Designing a minibinder for an EXS domain-containing protein from Didymosphaeriaceae

Target sequence, possibly one domain of the protein: MPLFAPLTLYTAHILRLRNLIHRCIKALNRARPAFLALLTSCPADPSPAQLHPFLNYVEIRFAIGLNIREYWAWRAVLAVVRRWGDTAWWVAGLLWAAVGCWVLGRGV

Starting binder, 65 residues: MEALFEKLLRMAEGDPKMTKFLKELRKRAKKGGTIKEVMKEVYDFWENDEDSDLGQYLKKMILNQ

The site on this EXS domain-containing protein is mostly helical. The target offers a hydrophobic surface running from F35 and L39 through F54 to F62, a loop around A44, and a patch around I68 and W72 bordered by arginines. All structures and outcomes here are computed by a model, not measured in an assay. Mutations always refer to the binder, and target residues are marked as such.

What follows from I35A, K40Q, V42I and K60E? I35 hydrogen-bonds to the target loop through its backbone, while K40 grazes target L39, V42 meets target F54 and K60 meets target W72.

Prediction: The mutant is a better predicted binder than the start and is kept. A35 loses the loop bonds, but Q40 settles against target L39 and E60 forms a salt bridge with target R75, gains that may outweigh the loss.

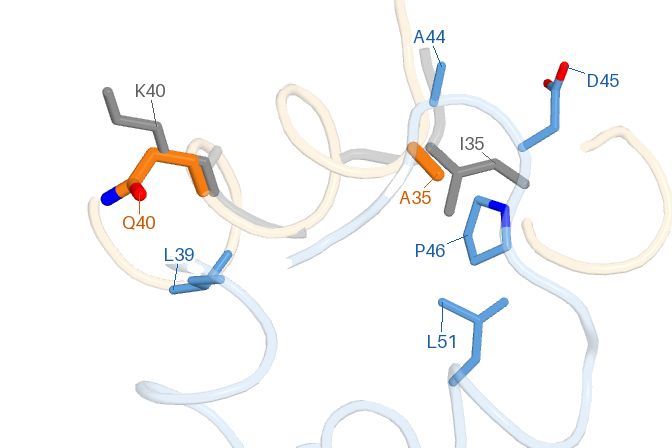
I35A and K40Q near target L39, A44 and P46, with old side chains gray, new ones orange and target residues blue. Only one of the repeated predictions is pictured each time, with dashes for its possible hydrogen bonds; the description keeps to bonds found in a majority of the models.

How do M11A, A12V, L58M and E60Q fare? M11 spans target V58, E59 and F62, A12 touches target F62, L58 grazes target I25, and E60 pairs with target R75.

Prediction: Binding is predicted to be far worse than for the best design so far. A11 reaches only target F62 and Q60 has no salt bridge; either loss could contribute.

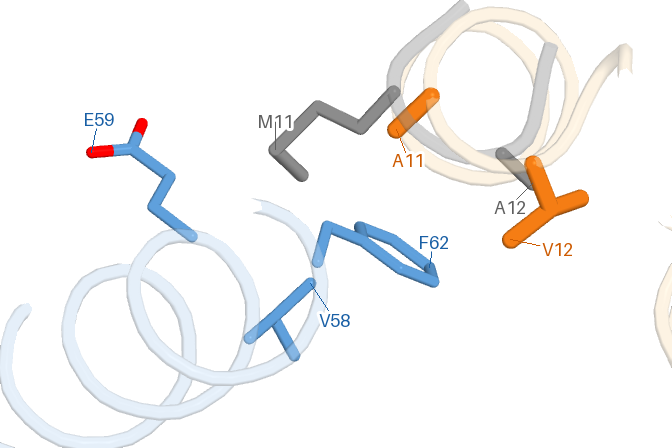
M11A and A12V beside target V58, E59 and F62.

What about G14F, M39A, Y43I and E47R? M39 nestles among target F35, L38, L39, L51 and F54, and Y43 lies against target F35, L36 and Y57. G14 and E47 make marginal contact.

Prediction: By the model, this mutant is far less likely to bind. It cannot be placed reliably, so its contacts are unknown. Shrinking two large side chains plausibly hollows out the hydrophobic interface.

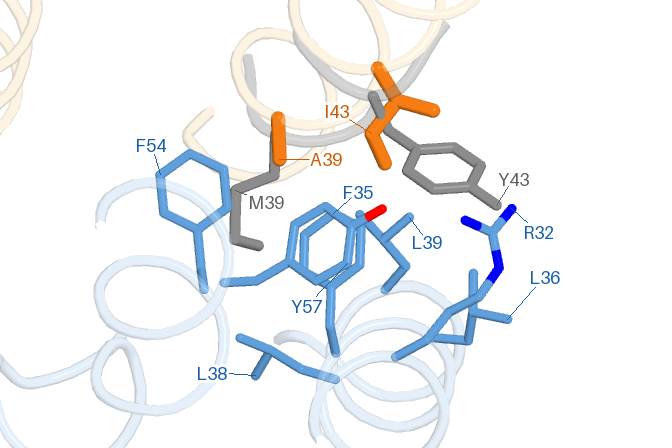
M39A and Y43I with target F35, L39, F54 and Y57.

What do A35I, Q56V, I62G and N64P do? A35 touches target P46, and the others have no steady partner.

Prediction: They are predicted to stabilize the complex and are carried forward. I35 again reaches target L51 and bonds through its backbone to target A44 and D45, while V56 meets target W72. The added nonpolar contact may help seat both binder helices.

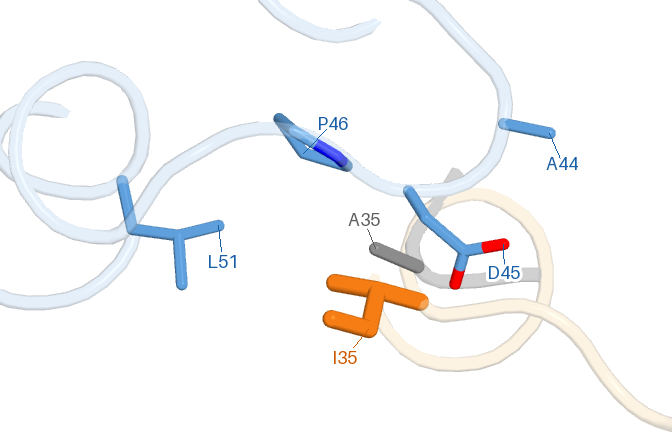
A35I beside target A44, D45, P46 and L51.

How does the binder respond to M18N and L54N? M18 touches target F62, and L54 sits among target I25, R61 and I68.

Prediction: It is expected to be a far weaker binder. N18 still meets target F62, but N54 keeps only target I68. Polar amides are probably costly to bury against these greasy surfaces.

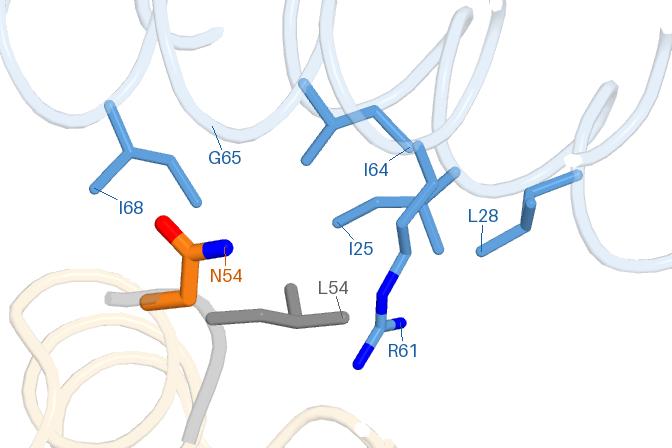
L54N among target I25, R61 and I68.

What comes of E13P, M61A and L63N? E13 grazes target R69, M61 rests on target Y71, and L63 on target H22.

Prediction: The result is a far poorer predicted binder. A61 gains a backbone bond to target R18, but N63 disengages and salt bridges to target R69 and R75 disappear. Proline may also distort the end of the binder's first helix.

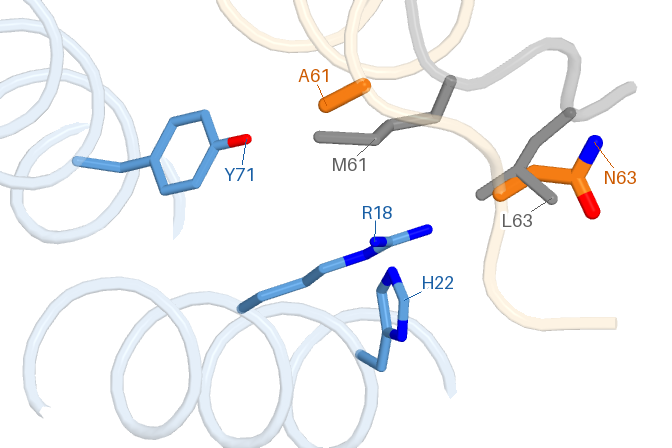
M61A and L63N near target R18, H22 and Y71.

What happens with L58K and K59R? L58 only brushes target I25, and K59 has no steady target contact.

Prediction: The mutant is predicted to bind better and becomes the best design so far. Neither new residue touches the target steadily, so the contacts do not explain the gain.

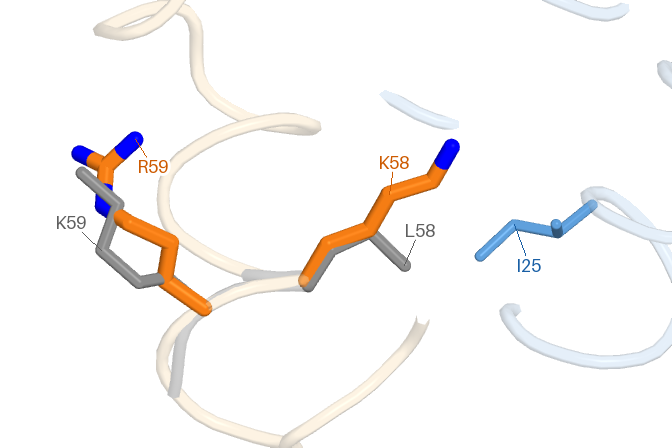
L58K and K59R with target I25.

How do M11I, I42T and L63W fare? M11 touches target E59 and F62, I42 meets target F54, and L63 skims target H22 and I25.

Prediction: They are predicted to destabilize the complex greatly, although W63 makes fuller contact. I11 trades target E59 for V58, and T42 brings a polar group near target F54. Both branch close to the backbone, which may suit these helices poorly.

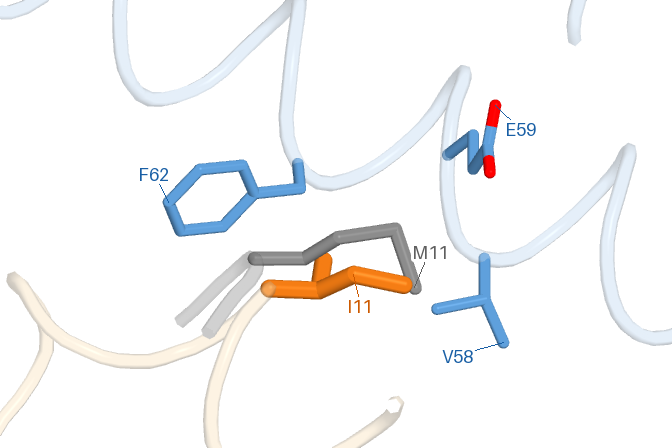
M11I beside target V58, E59 and F62.

What about L8Y, M18L, M39Q and V56A? L8, M18 and V56 touch target F54, F62 and W72 respectively, while M39 fills the hydrophobic cluster around target L38.

Prediction: Binding is less likely, by the model. Y8 shifts to target V58 and F62, Q39 loses target L39 and L51, and A56 lets go. Glutamine is about as long as methionine but may be too polar here.

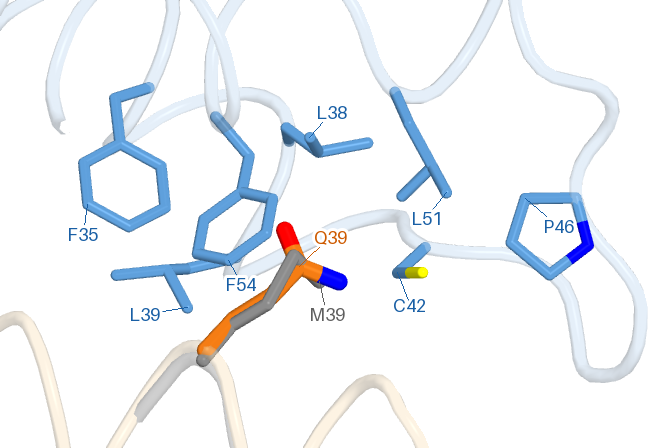
M39Q among target F35, L38, L39, L51 and F54.

What follows from G14D, D15E and G55A? The G14 backbone bonds to target R69, which D15 only grazes, and G55 has no steady partner.

Prediction: A stronger binder is expected, and all three mutations are kept. D14 loses the backbone bond, but E15 lies against target F62 and forms a salt bridge with target R69. Glutamate's extra methylene may supply reach that aspartate lacks, and A55 may steady its helix.

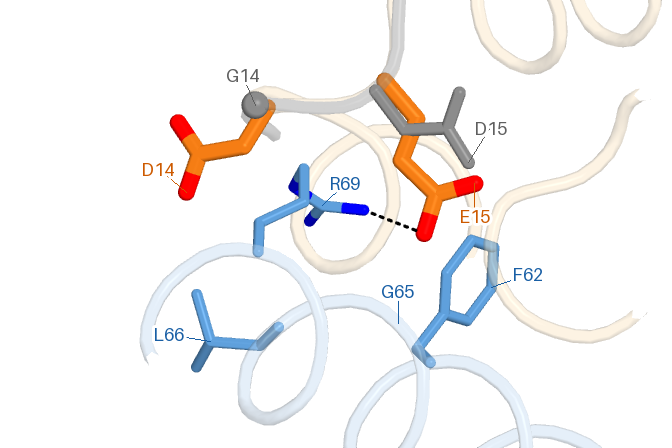
D15E and G14D near target F62, L66 and R69.

What do T34S, I35L, E47A and Y57D do? T34 and I35 meet the target loop, E47 grazes target R32, and binder Y57 lies among target I21, I25, I68 and Y71, hydrogen-bonding to target H22.

Prediction: This mutant is predicted to bind worse. The loop contacts survive, but D57 keeps only target I68 while adding a bond to target W72. Losing the aromatic ring's broad contact is a likely cost.

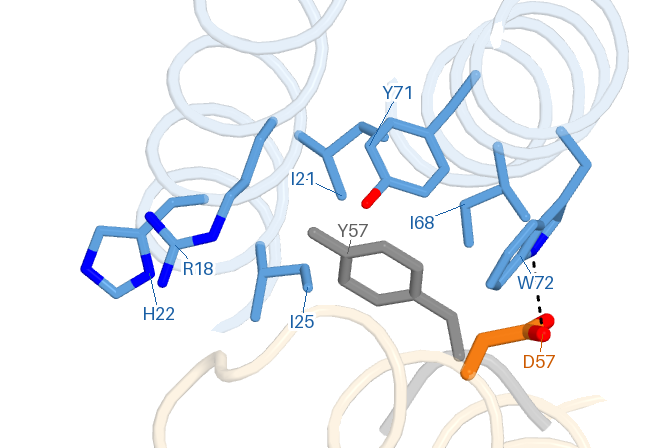
Y57D among target I21, H22, I68, Y71 and W72.

How does the binder respond to A12K, T34D, D53S and E60Q? A12 touches target F62 and T34 target A44, while D53 and E60 pair with target R69 and R75.

Prediction: It becomes a much poorer predicted binder. K12, D34 and S53 hardly reach the target, and the salt bridges from positions 15, 53 and 60 vanish. Leaving those arginines without their acidic partners probably contributes.

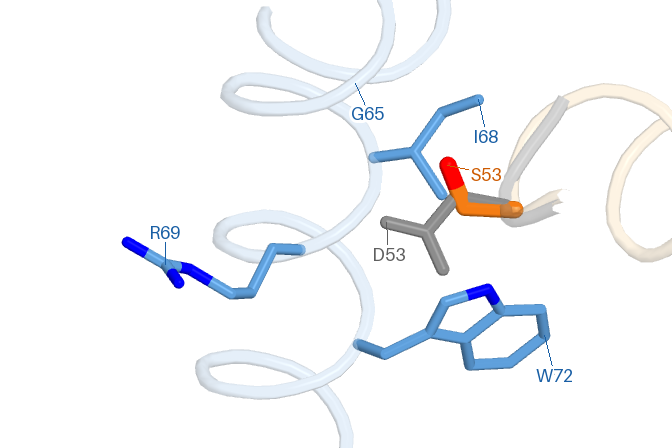
D53S near target G65, I68, R69 and W72.

What comes of L4S, E15H, I35N and K36T? L4 touches target F54, E15 pairs with target R69, and I35 and K36 both make backbone bonds with target A44.

Prediction: The model makes binding far less likely. All four new residues only skim the target, suggesting that several anchors loosen together.

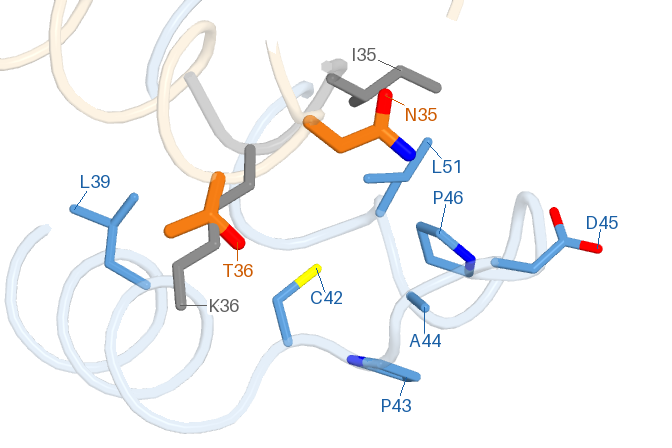
K36T and I35N along target C42, A44 and P46.

What happens with A12I, E15D, T34L and I35L? A12 meets target F62, E15 meets target F62 and R69, and T34 and I35 hold the target loop.

Prediction: A far weaker binder is expected. I12 keeps its partner, but D15 and L34 disengage and L35 loses its backbone bonds. Since L35 kept those bonds in an earlier mutant, the accompanying changes may be what unseats it.

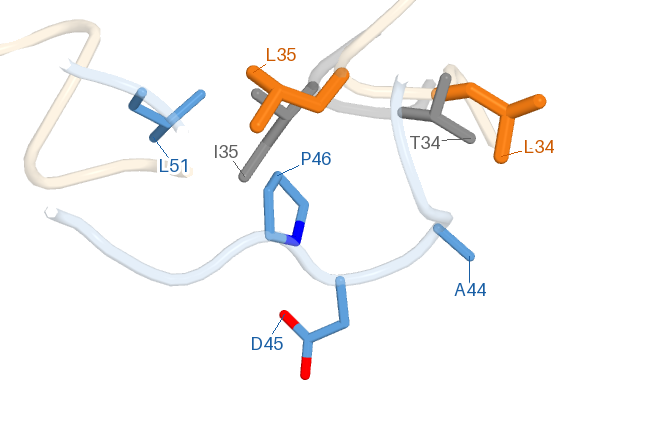
I35L and T34L beside target A44, D45, P46 and L51.

How do E15Y, M39I and E60Y fare? The glutamates pair with target R69 and R75, and M39 occupies its hydrophobic cluster.

Prediction: Together they are predicted to destabilize the complex. Both tyrosines make hydrogen bonds and nonpolar contacts but cannot form salt bridges, and I39 misses target L38. Broader contact may not repay the lost charge pairing and fit.

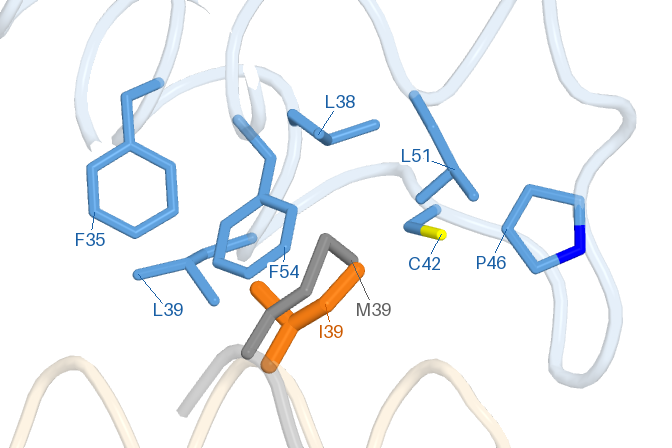
M39I among target F35, L38, L39, L51 and F54.

What about L8V and E60R? L8 touches target F54, while E60 bonds to target W72 and pairs with target R75.

Prediction: Predicted binding is about unchanged, so the best design so far stays. V8 adds target V58 and F62, and R60 rests on target W72 without the salt bridge. Either the changes offset each other or that bridge matters little.

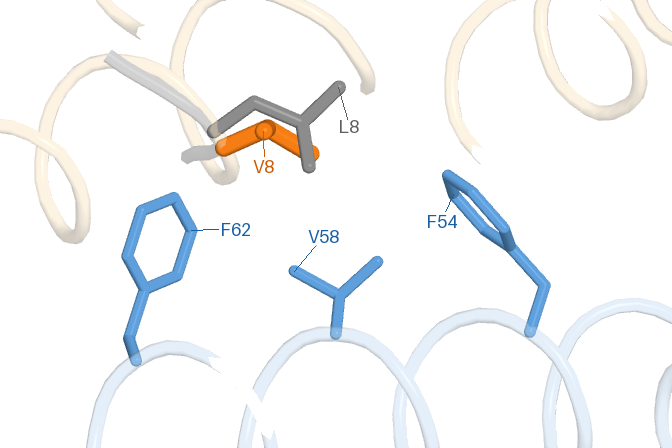
L8V beside target F54, V58 and F62.

What do K7S, E15W, K36S and E47K do? K7 and E47 make glancing contact, E15 pairs with target R69, and K36 bonds to the backbone of target L39 and A44.

Prediction: The mutant is a poorer predicted binder. W15 spreads over target F62, G65, L66 and R69, while S36 keeps only target C42. The missing salt bridge and loop bonds probably outweigh the added surface.

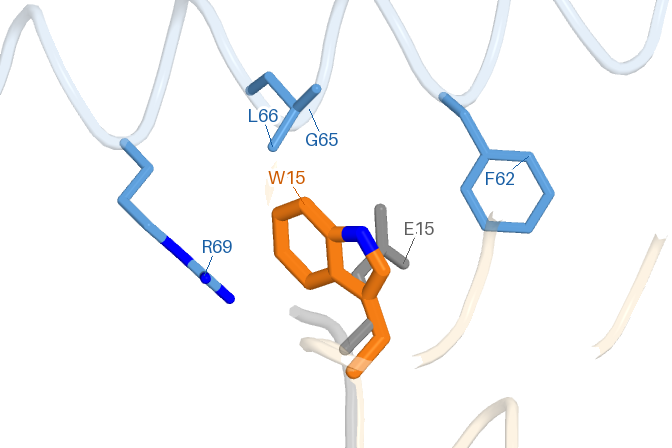
E15W near target F62, G65, L66 and R69.

What follows from L4V, M11V and E47S? L4 touches target F54, M11 spans target V58, E59 and F62, and E47 brushes target R32 and Y57.

Prediction: The design is predicted to bind worse. V4 scarcely reaches the target, V11 keeps only target F62, S47 disengages, and I35 loses its loop bonds. Valine may be too short at these positions.

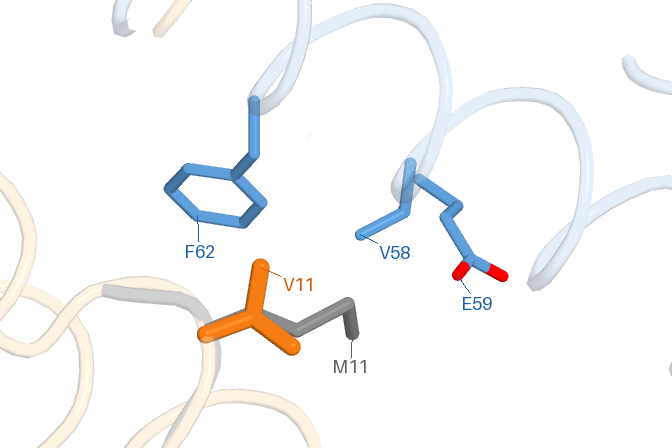
M11V beside target V58, E59 and F62.

What comes of E15D, I35L, M39L and V56W? E15 pairs with target R69, I35 holds the target loop, M39 fills its cluster, and V56 touches target W72.

Prediction: This is expected to be a weaker binder. D15 loses the salt bridge, L35 its bond to target D45, and binder L39 its contact with target L38 and L39, while W56 finds no steady partner. Even conservative swaps may sacrifice useful reach and shape.

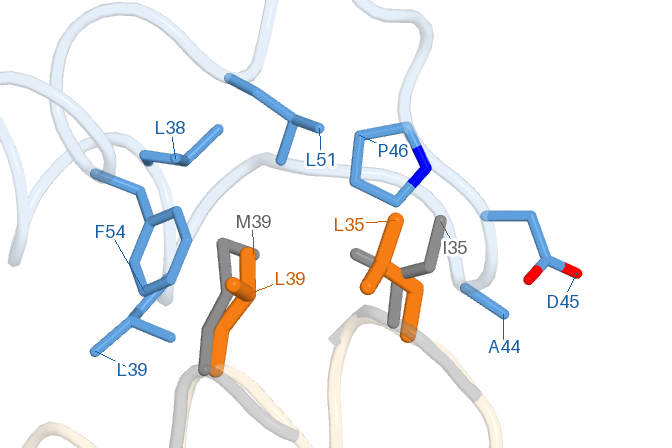
M39L and I35L near target L38, L39, A44 and L51.

The best design overall is the one completed by G14D, D15E and G55A, a far better predicted binder than the start. It also carries K40Q, V42I, Q56V, L58K, K59R, K60E, I62G and N64P, with I35 restored.

Its sequence: MEALFEKLLRMAEDEPKMTKFLKELRKRAKKGGTIKEVMQEIYDFWENDEDSDLAVYKREMGLPQ

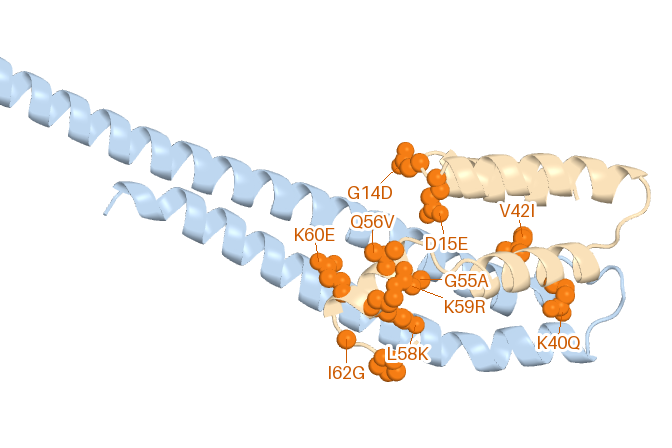
The final complex, with the target pale blue, the binder pale orange and side chains that differ from the start as orange spheres.

Because mutations came in groups, the preference at each position is an inference. The predictions favor a hydrophobic center, with long, flexible M11 across target V58 and F62 and M39 in the cluster around target L38. Binder L4, I42, Y43 and the never-mutated W46 extend this surface, while nonpolar L54 and aromatic Y57 cover the patch around target I25 and I68.

At the edges, the predictions favor I35 and K36 holding the target loop through backbone bonds, and acidic E15 and D53 facing target R69. E60 pairs with target R75 but appears more negotiable. They disfavor mutants that shorten or branch the methionines at 11 and 39, put polar groups in place of the hydrophobic anchors, or exchange E15 for a shorter acid or a ring.